# Designing a minibinder against avian S100A13

The target was S100 calcium binding protein A13 from birds.

Target sequence: MAAAELTELELAIEKLVTTFLSHAGQEGRKGTLTASEFRDLVQLQLPNLMKDVPSLEEKMQELDVNKDEELKFSEYWRLMGELAKAIRREKAGKK

Starting minibinder: SEEDEILDMVVREGHRIIEKAEDRLEKAGYSERAWMRYERITTSLAALLIKAILGLVSRREVKRVLRIARRAVEQL

Computed backbone of the complex, before any changes:
Amino acid sequence: MAAAELTELELAIEKLVTTFLSHAGQEGRKGTLTASEFRDLVQLQLPNLMKDVPSLEEKMQELDVNKDEELKFSEYWRLMGELAKAIRREKAGKK
Amino acid sequence: SEEDEILDMVVREGHRIIEKAEDRLEKAGYSERAWMRYERITTSLAALLIKAILGLVSRREVKRVLRIARRAVEQL
Repeated sequence: MAAAELTELELAIEKLVTTFLSHAGQEGRKGTLTASEFRDLVQLQLPNLMKDVPSLEEKMQELDVNKDEELKFSEYWRLMGELAKAIRREKAGKK
Repeated sequence: SEEDEILDMVVREGHRIIEKAEDRLEKAGYSERAWMRYERITTSLAALLIKAILGLVSRREVKRVLRIARRAVEQL
């Protein structure tokens, strides 16, 4: 893999950022996710954590503060925060 | 819990900082210098978020990192 292997924490940081970057900016503005890119990201990268979300379209509208139909990294950050809180809440119930 | 409060603070304040950084990056025309500084800020906040998820960071450290990030955005 890498010549000096990344620690688990370094890998997590890399994955958080590179997941967004690998999907963003291919069709829309630099550094944003279009609706189709967001759907692809969720379906490919977050299927388990997002399986209980009934409408990705509504979720995107909720995250898209500017209502320009693209998600900036700051809006992706809010989704990561929601998922993080959900993960921690589940783990708090399991010592 | 305190860890949940710390995570909430990182998510909330990180969002505000990144929004401002995005605005300044756009106003700077996405210059190479501005982009490099933006990446340093977002990487620093990503590290903080991961530490908060893992319960590896105190409220005091979070406040310190957020203060540094805010200052960095002002210089962007």

Every structure and binding effect described here was predicted by computation, and none was measured.

## The surface around target Phe73 and Lys30

The first candidate combined E3V, E22Q, A46S and I50L, and ranked lower than the starting design. Originally, binder Glu3 formed a salt bridge with target Arg88, and binder Glu22 hydrogen-bonded to the target backbone at Phe73 and Ser74. The binder's Ala46 only grazed the surface, while its Ile50 lay against target Leu9, Ala12 and Ile13. The mutant could not be placed reliably on the target, so the responsible mutation was unclear, and the start remained the working design.

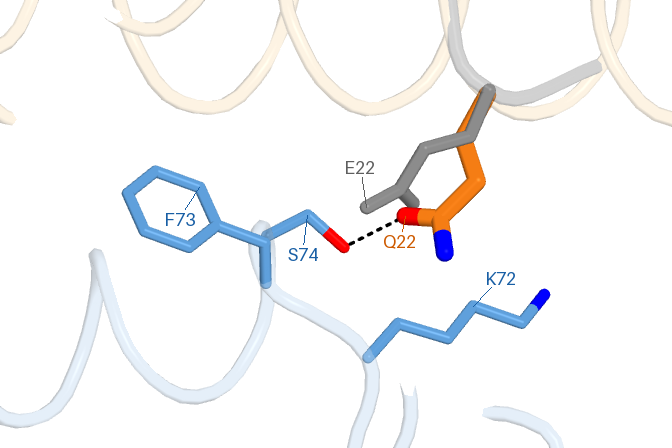
E22Q beside target Lys72, Phe73 and Ser74, with the old side chain in gray, the new one in orange and target residues in blue. Only one of the repeated predictions is pictured each time, with dashes for its possible hydrogen bonds; a bond that most other predictions lack is treated as absent in the text.

T42L, in the binder's second helix, ranked far higher. Threonine had rested against target Phe73, and leucine reached Val17 as well. Further along, binder Ile50 traded target Leu9 for Leu16. A longer side chain without a hydroxyl probably suited this hydrophobic patch better. Leu42 entered the working design.

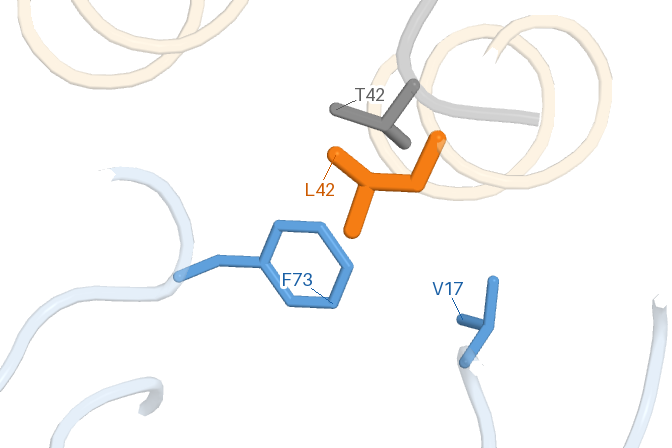
T42L with target Val17 and Phe73.

Y38V, one turn earlier in that helix, left the ranking about the same. The tyrosine had only brushed target Phe73, and valine made no lasting contact, so there was apparently little to lose. The mutation was not kept.

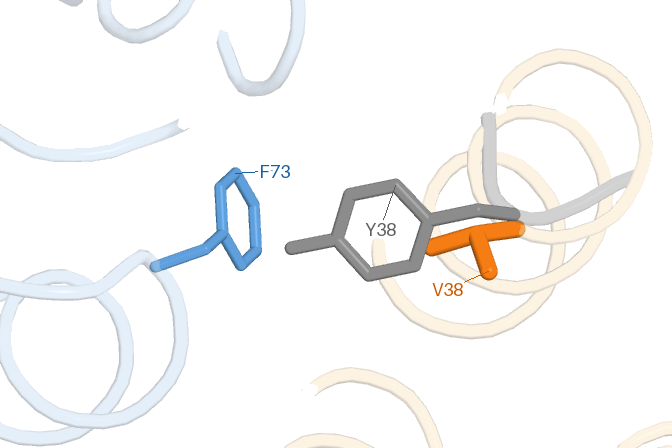
Y38V near target Phe73.

The loop mutation Y30H was also computed to be neutral. Tyrosine and histidine both just skimmed target Lys30, suggesting that neither ring contributed much. The working design retained tyrosine.

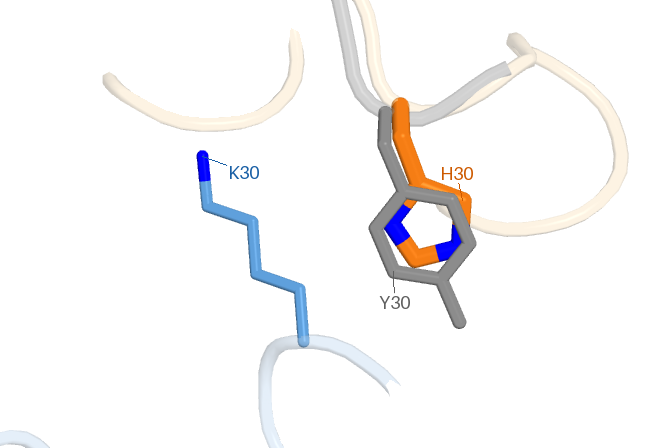
Binder mutation Y30H near target Lys30.

With L42V, the binder underperformed in silico. Valine held on to target Phe73 but lost Val17, and binder Trp35 came away from target Leu21. Valine is nonpolar but shaped like the original threonine, so leucine's advantage seemed to depend on reach as well as hydrophobicity. Leu42 stayed.

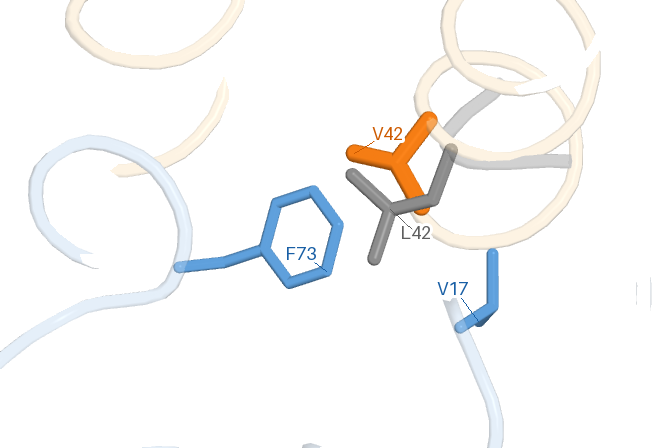
L42V with target Val17 and Phe73.

## The target helices bearing Leu16 and Arg88

A candidate carrying D4A, D8R, E22D and I50F ranked far lower and was dropped. In the working design, binder Asp4 and Asp8 paired with target Arg88 and Lys85, respectively. The mutations removed one negative charge and reversed the other, shortened the hydrogen-bonding side chain at 22, and put a ring where isoleucine had fitted against target Ala12, Ile13 and Leu16. Any of these could have mattered, and no dependable model of the complex emerged to distinguish them.

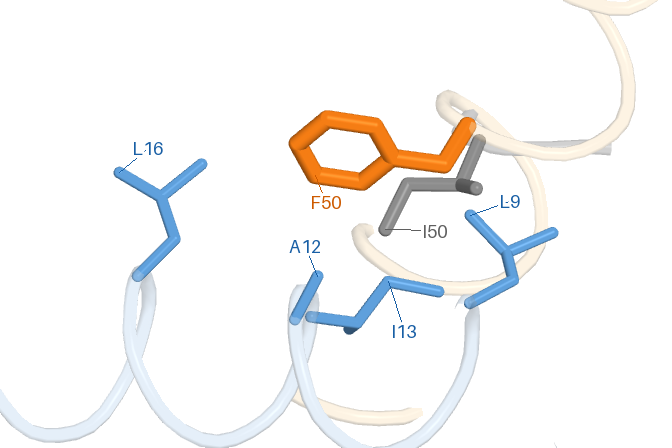
I50F with target Leu9, Ala12, Ile13 and Leu16.

A46E, in the second helix, was expected to reduce affinity sharply. Alanine's methyl group had sat against target Leu16, whereas glutamate lay against Val17. A larger, charged side chain was probably hard to accommodate among these nonpolar residues, although this candidate could not separate size from charge. Alanine was retained.

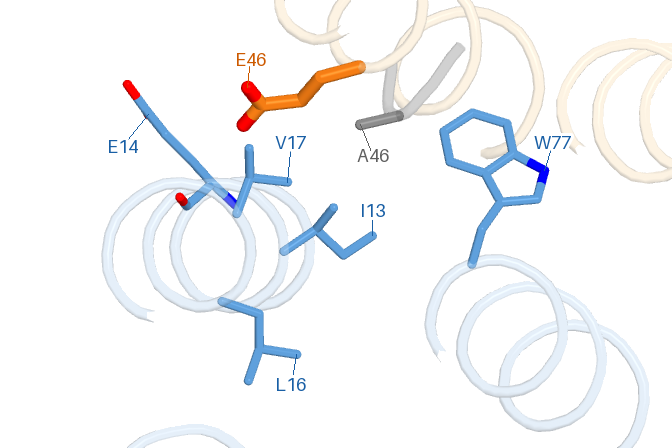
A46E among target Ile13, Glu14, Leu16, Val17 and Trp77.

Together, E19R, Y38W, T43R and I53L outperformed the working design in silico. At the first three positions, glancing contacts became substantial: binder Arg19 lay against target Ser74, binder Trp38 covered target Leu21 and Phe73, and binder Arg43 formed a salt bridge with target Glu14. Binder Leu53 kept isoleucine's contact with target Ala84 and its backbone hydrogen bond to Arg88, while adding packing against Ile87 and Arg88. Nearby, binder Leu49 picked up target Met80. Broader packing and the new charge pair may both have helped, but no mutation was tested alone. All four were carried forward.

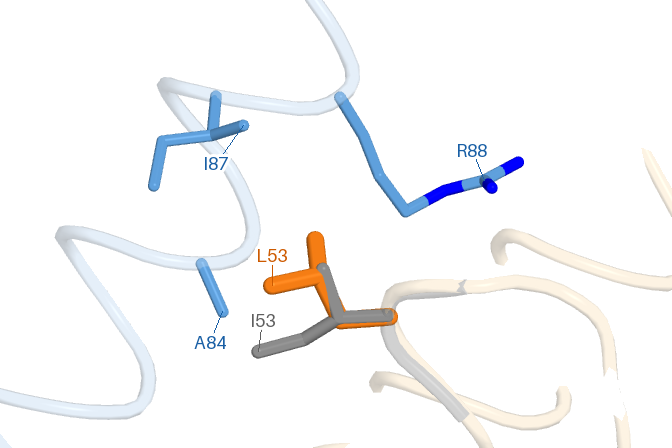
I53L with target Ala84, Ile87 and Arg88.

The set Y30F, E39M, A46N and I50N was computed to be strongly unfavorable. Binder Phe30 and Met39 made added contact with target Lys30 and Val17, respectively. However, binder Asn46 met target Ile13 instead of Leu16, and binder Asn50 gave up target Leu9, Ala12, Ile13 and Leu16 for Glu10. Placing polar amides on a hydrophobic face was a likely cause, since they must shed water with few hydrogen-bond partners to compensate. Nothing was kept.

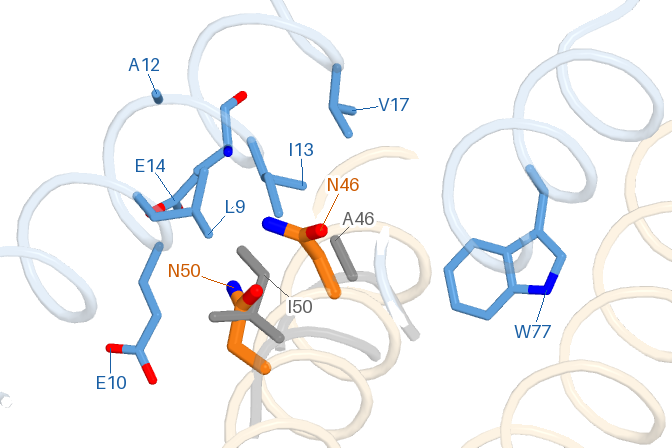
I50N and A46N with target Leu9, Glu10, Ala12, Ile13, Glu14, Val17 and Trp77.

## The binder's outer face and the region around target Trp77

K20E, in the first helix, made no appreciable difference to the ranking. Neither side chain engaged the target steadily, which probably explained why the charge reversal was tolerated. Binder Leu49 lost its contact with target Met80 at no evident cost. The working design kept Lys20.

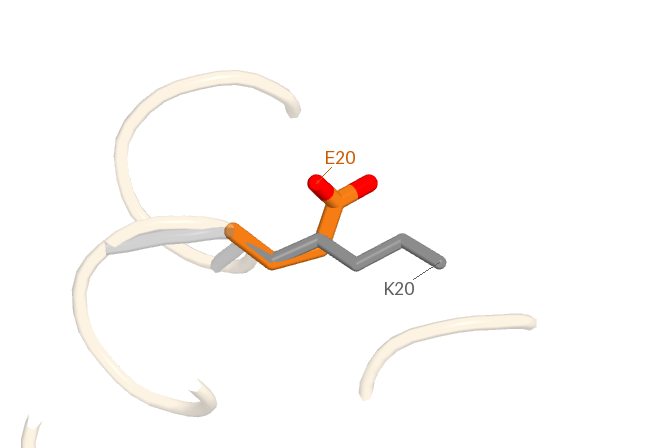
K20E on the binder, with no target residue close enough to be drawn.

Combining I18A, Y30K, A46Q and L49F was expected to hurt considerably. Binder Ala18 no longer reached target Trp77, and the new loop lysine stayed peripheral. Binder Gln46 hydrogen-bonded to the backbone of target Leu16, while binder Phe49 spread beyond target Trp77 and Met80 onto Leu16, Gly81 and Ala84. Meanwhile, binder Leu42 lost target Val17, and binder Glu3 exchanged its salt bridge to target Arg88 for a backbone hydrogen bond. The added bulk may have disturbed how the helices sat, and the candidate was set aside.

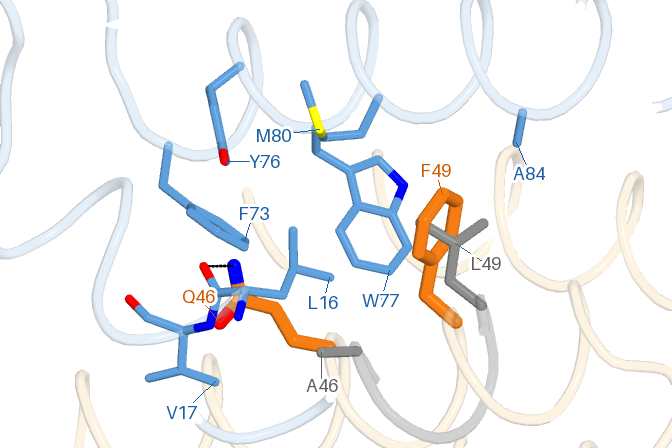
L49F and A46Q with target Leu16, Val17, Phe73, Tyr76, Trp77, Met80 and Ala84.

E3D, G14I, W35F and A47I together ranked far lower and were discarded. Beforehand, binder Gly14 lay just within reach of target Trp77, and binder Ala47 sat against target Ile13, so isoleucine might have crowded either site. The other mutations shortened the acid paired with target Arg88 and shrank the ring that covered target Leu21, Lys30 and Gly31. These explanations remained tentative because the mutant's position on the target was uncertain.

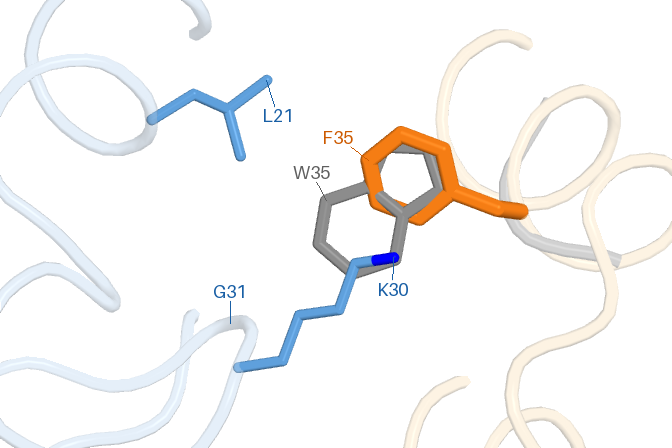
W35F with target Leu21, Lys30 and Gly31, shown with the variant laid onto the earlier design's pose.

On its own, A46I underperformed by a wide margin in silico. Where alanine had packed against target Leu16, isoleucine also met Ile13, Phe73 and Trp77, but binder Leu42 again lost target Val17. With both a charged and a nonpolar replacement faring poorly, size looked like the shared problem: a large residue here could touch more of the target while spoiling its neighbor's fit. Ala46 stayed.

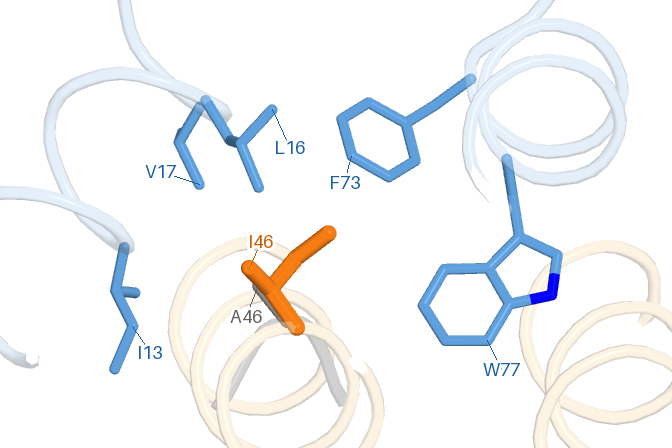
A46I among target Ile13, Leu16, Val17, Phe73 and Trp77.

## Along the target helix from Ser74 to Arg88

The candidate with L7M, Y30Q, R43V and L49A was computed to be highly unfavorable. Binder Leu7 had nestled against target Ala84, Lys85 and Arg88, but methionine merely grazed Ala84. Binder Val43 could not keep the salt bridge to target Glu14, binder Ala49 retained target Trp77 but lost Met80, and the loop glutamine made no steady contact. Binder Val10 and Leu53 also lost target Trp77 and Ile87, respectively. The interface had thinned in several places, so no single mutation could be blamed, and none was kept.

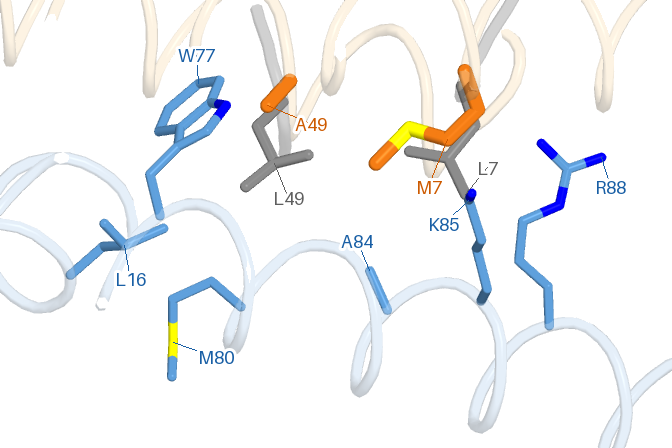
L7M and L49A with target Leu16, Trp77, Met80, Ala84, Lys85 and Arg88.

D8P, V11I, E22Q and E26T, all in the first helix, ranked about level with the working design. Salt bridges from binder Asp8 to target Lys85 and from binder Glu26 to target Lys72 disappeared, as did the one between binder Glu3 and target Arg88. Binder Gln22 lacked glutamate's hydrogen bonds to target Phe73 and Ser74, while binder Ile11 added packing against target Lys85. The contacts did not readily explain the neutral result, though exposed polar interactions often contribute little because water competes for them. The working design was unchanged.

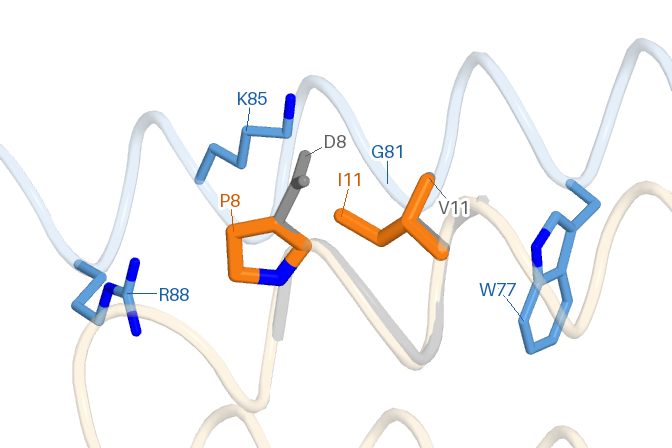
V11I and D8P with target Trp77, Gly81, Lys85 and Arg88.

As a group, H15I, Y30G, S44R and L66F were expected to enhance affinity. Binder His15 had lain against target Ser74 and Arg78, whereas isoleucine packed against Trp77 and Arg78. The binder's Gly30, Arg44 and Phe66, in the loop, second helix and third helix, made no persistent target contact. Nonpolar packing on the tryptophan was a plausible explanation, but effects on the binder's own fold could not be excluded. All four mutations were adopted.

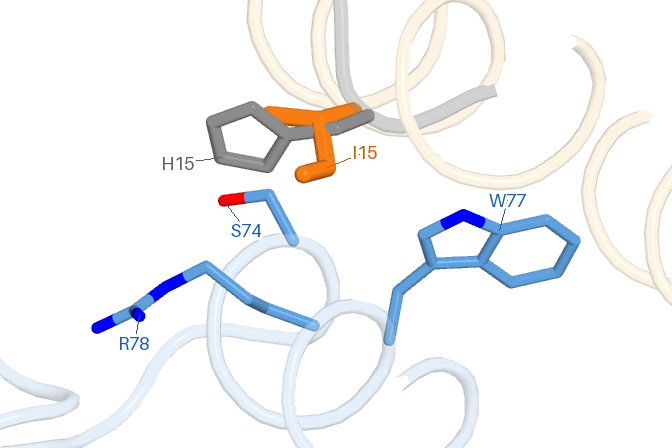
H15I with target Ser74, Trp77 and Arg78.

## The whole interface

That candidate was the best overall and ranked far higher than the start. It carried H15I, E19R, Y30G, Y38W, T42L, T43R, S44R, I53L and L66F.

Final minibinder: SEEDEILDMVVREGIRIIRKAEDRLEKAGGSERAWMRWERILRRLAALLIKALLGLVSRREVKRVFRIARRAVEQL

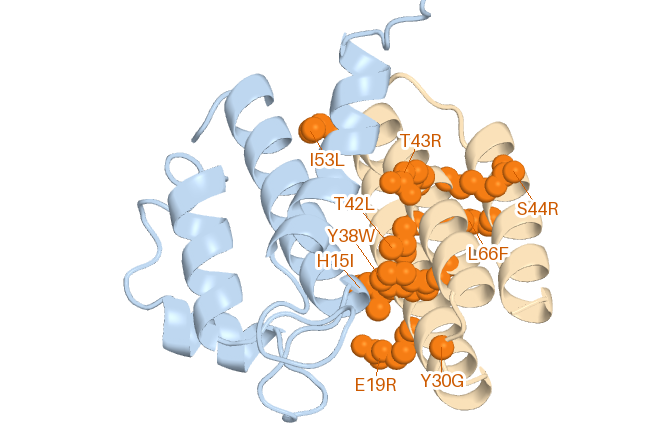
The final complex, with the target in pale blue, the binder in pale orange and side chains that differ from the start as orange spheres.

The predictions favored a closely fitted hydrophobic face on the binder's second helix. The clearest preferences were leucine at 42, long enough to span target Val17 and Phe73, and a small alanine at 46 against target Leu16. Evidence from combined mutations also supported binder Trp38 over target Leu21 and Phe73, binder Leu49 on target Trp77 and Met80, binder Ile50 in the target patch from Leu9 to Leu16, and binder Leu53 beside target Ala84 and Ile87.

On the first helix, the favored design placed aliphatic side chains at 10, 11, 15 and 18 around target Trp77, and leucine at 7 against target Ala84. Charged residues bordered this core: binder Arg43 faced target Glu14, acids at binder positions 3, 4 and 8 faced target Arg88 and Lys85, and binder Glu22 met the target backbone at Phe73 and Ser74. Several of the acidic contacts appeared dispensable in at least one combination, and binder positions 20 and 30 tolerated change.

The predictions argued against shortening the side chain at binder position 42 or enlarging the one at 46, even when that added contacts. Less certainly, they disfavored polar or aromatic residues at 50, extra bulk at 14 and 47, and large changes of size at 49.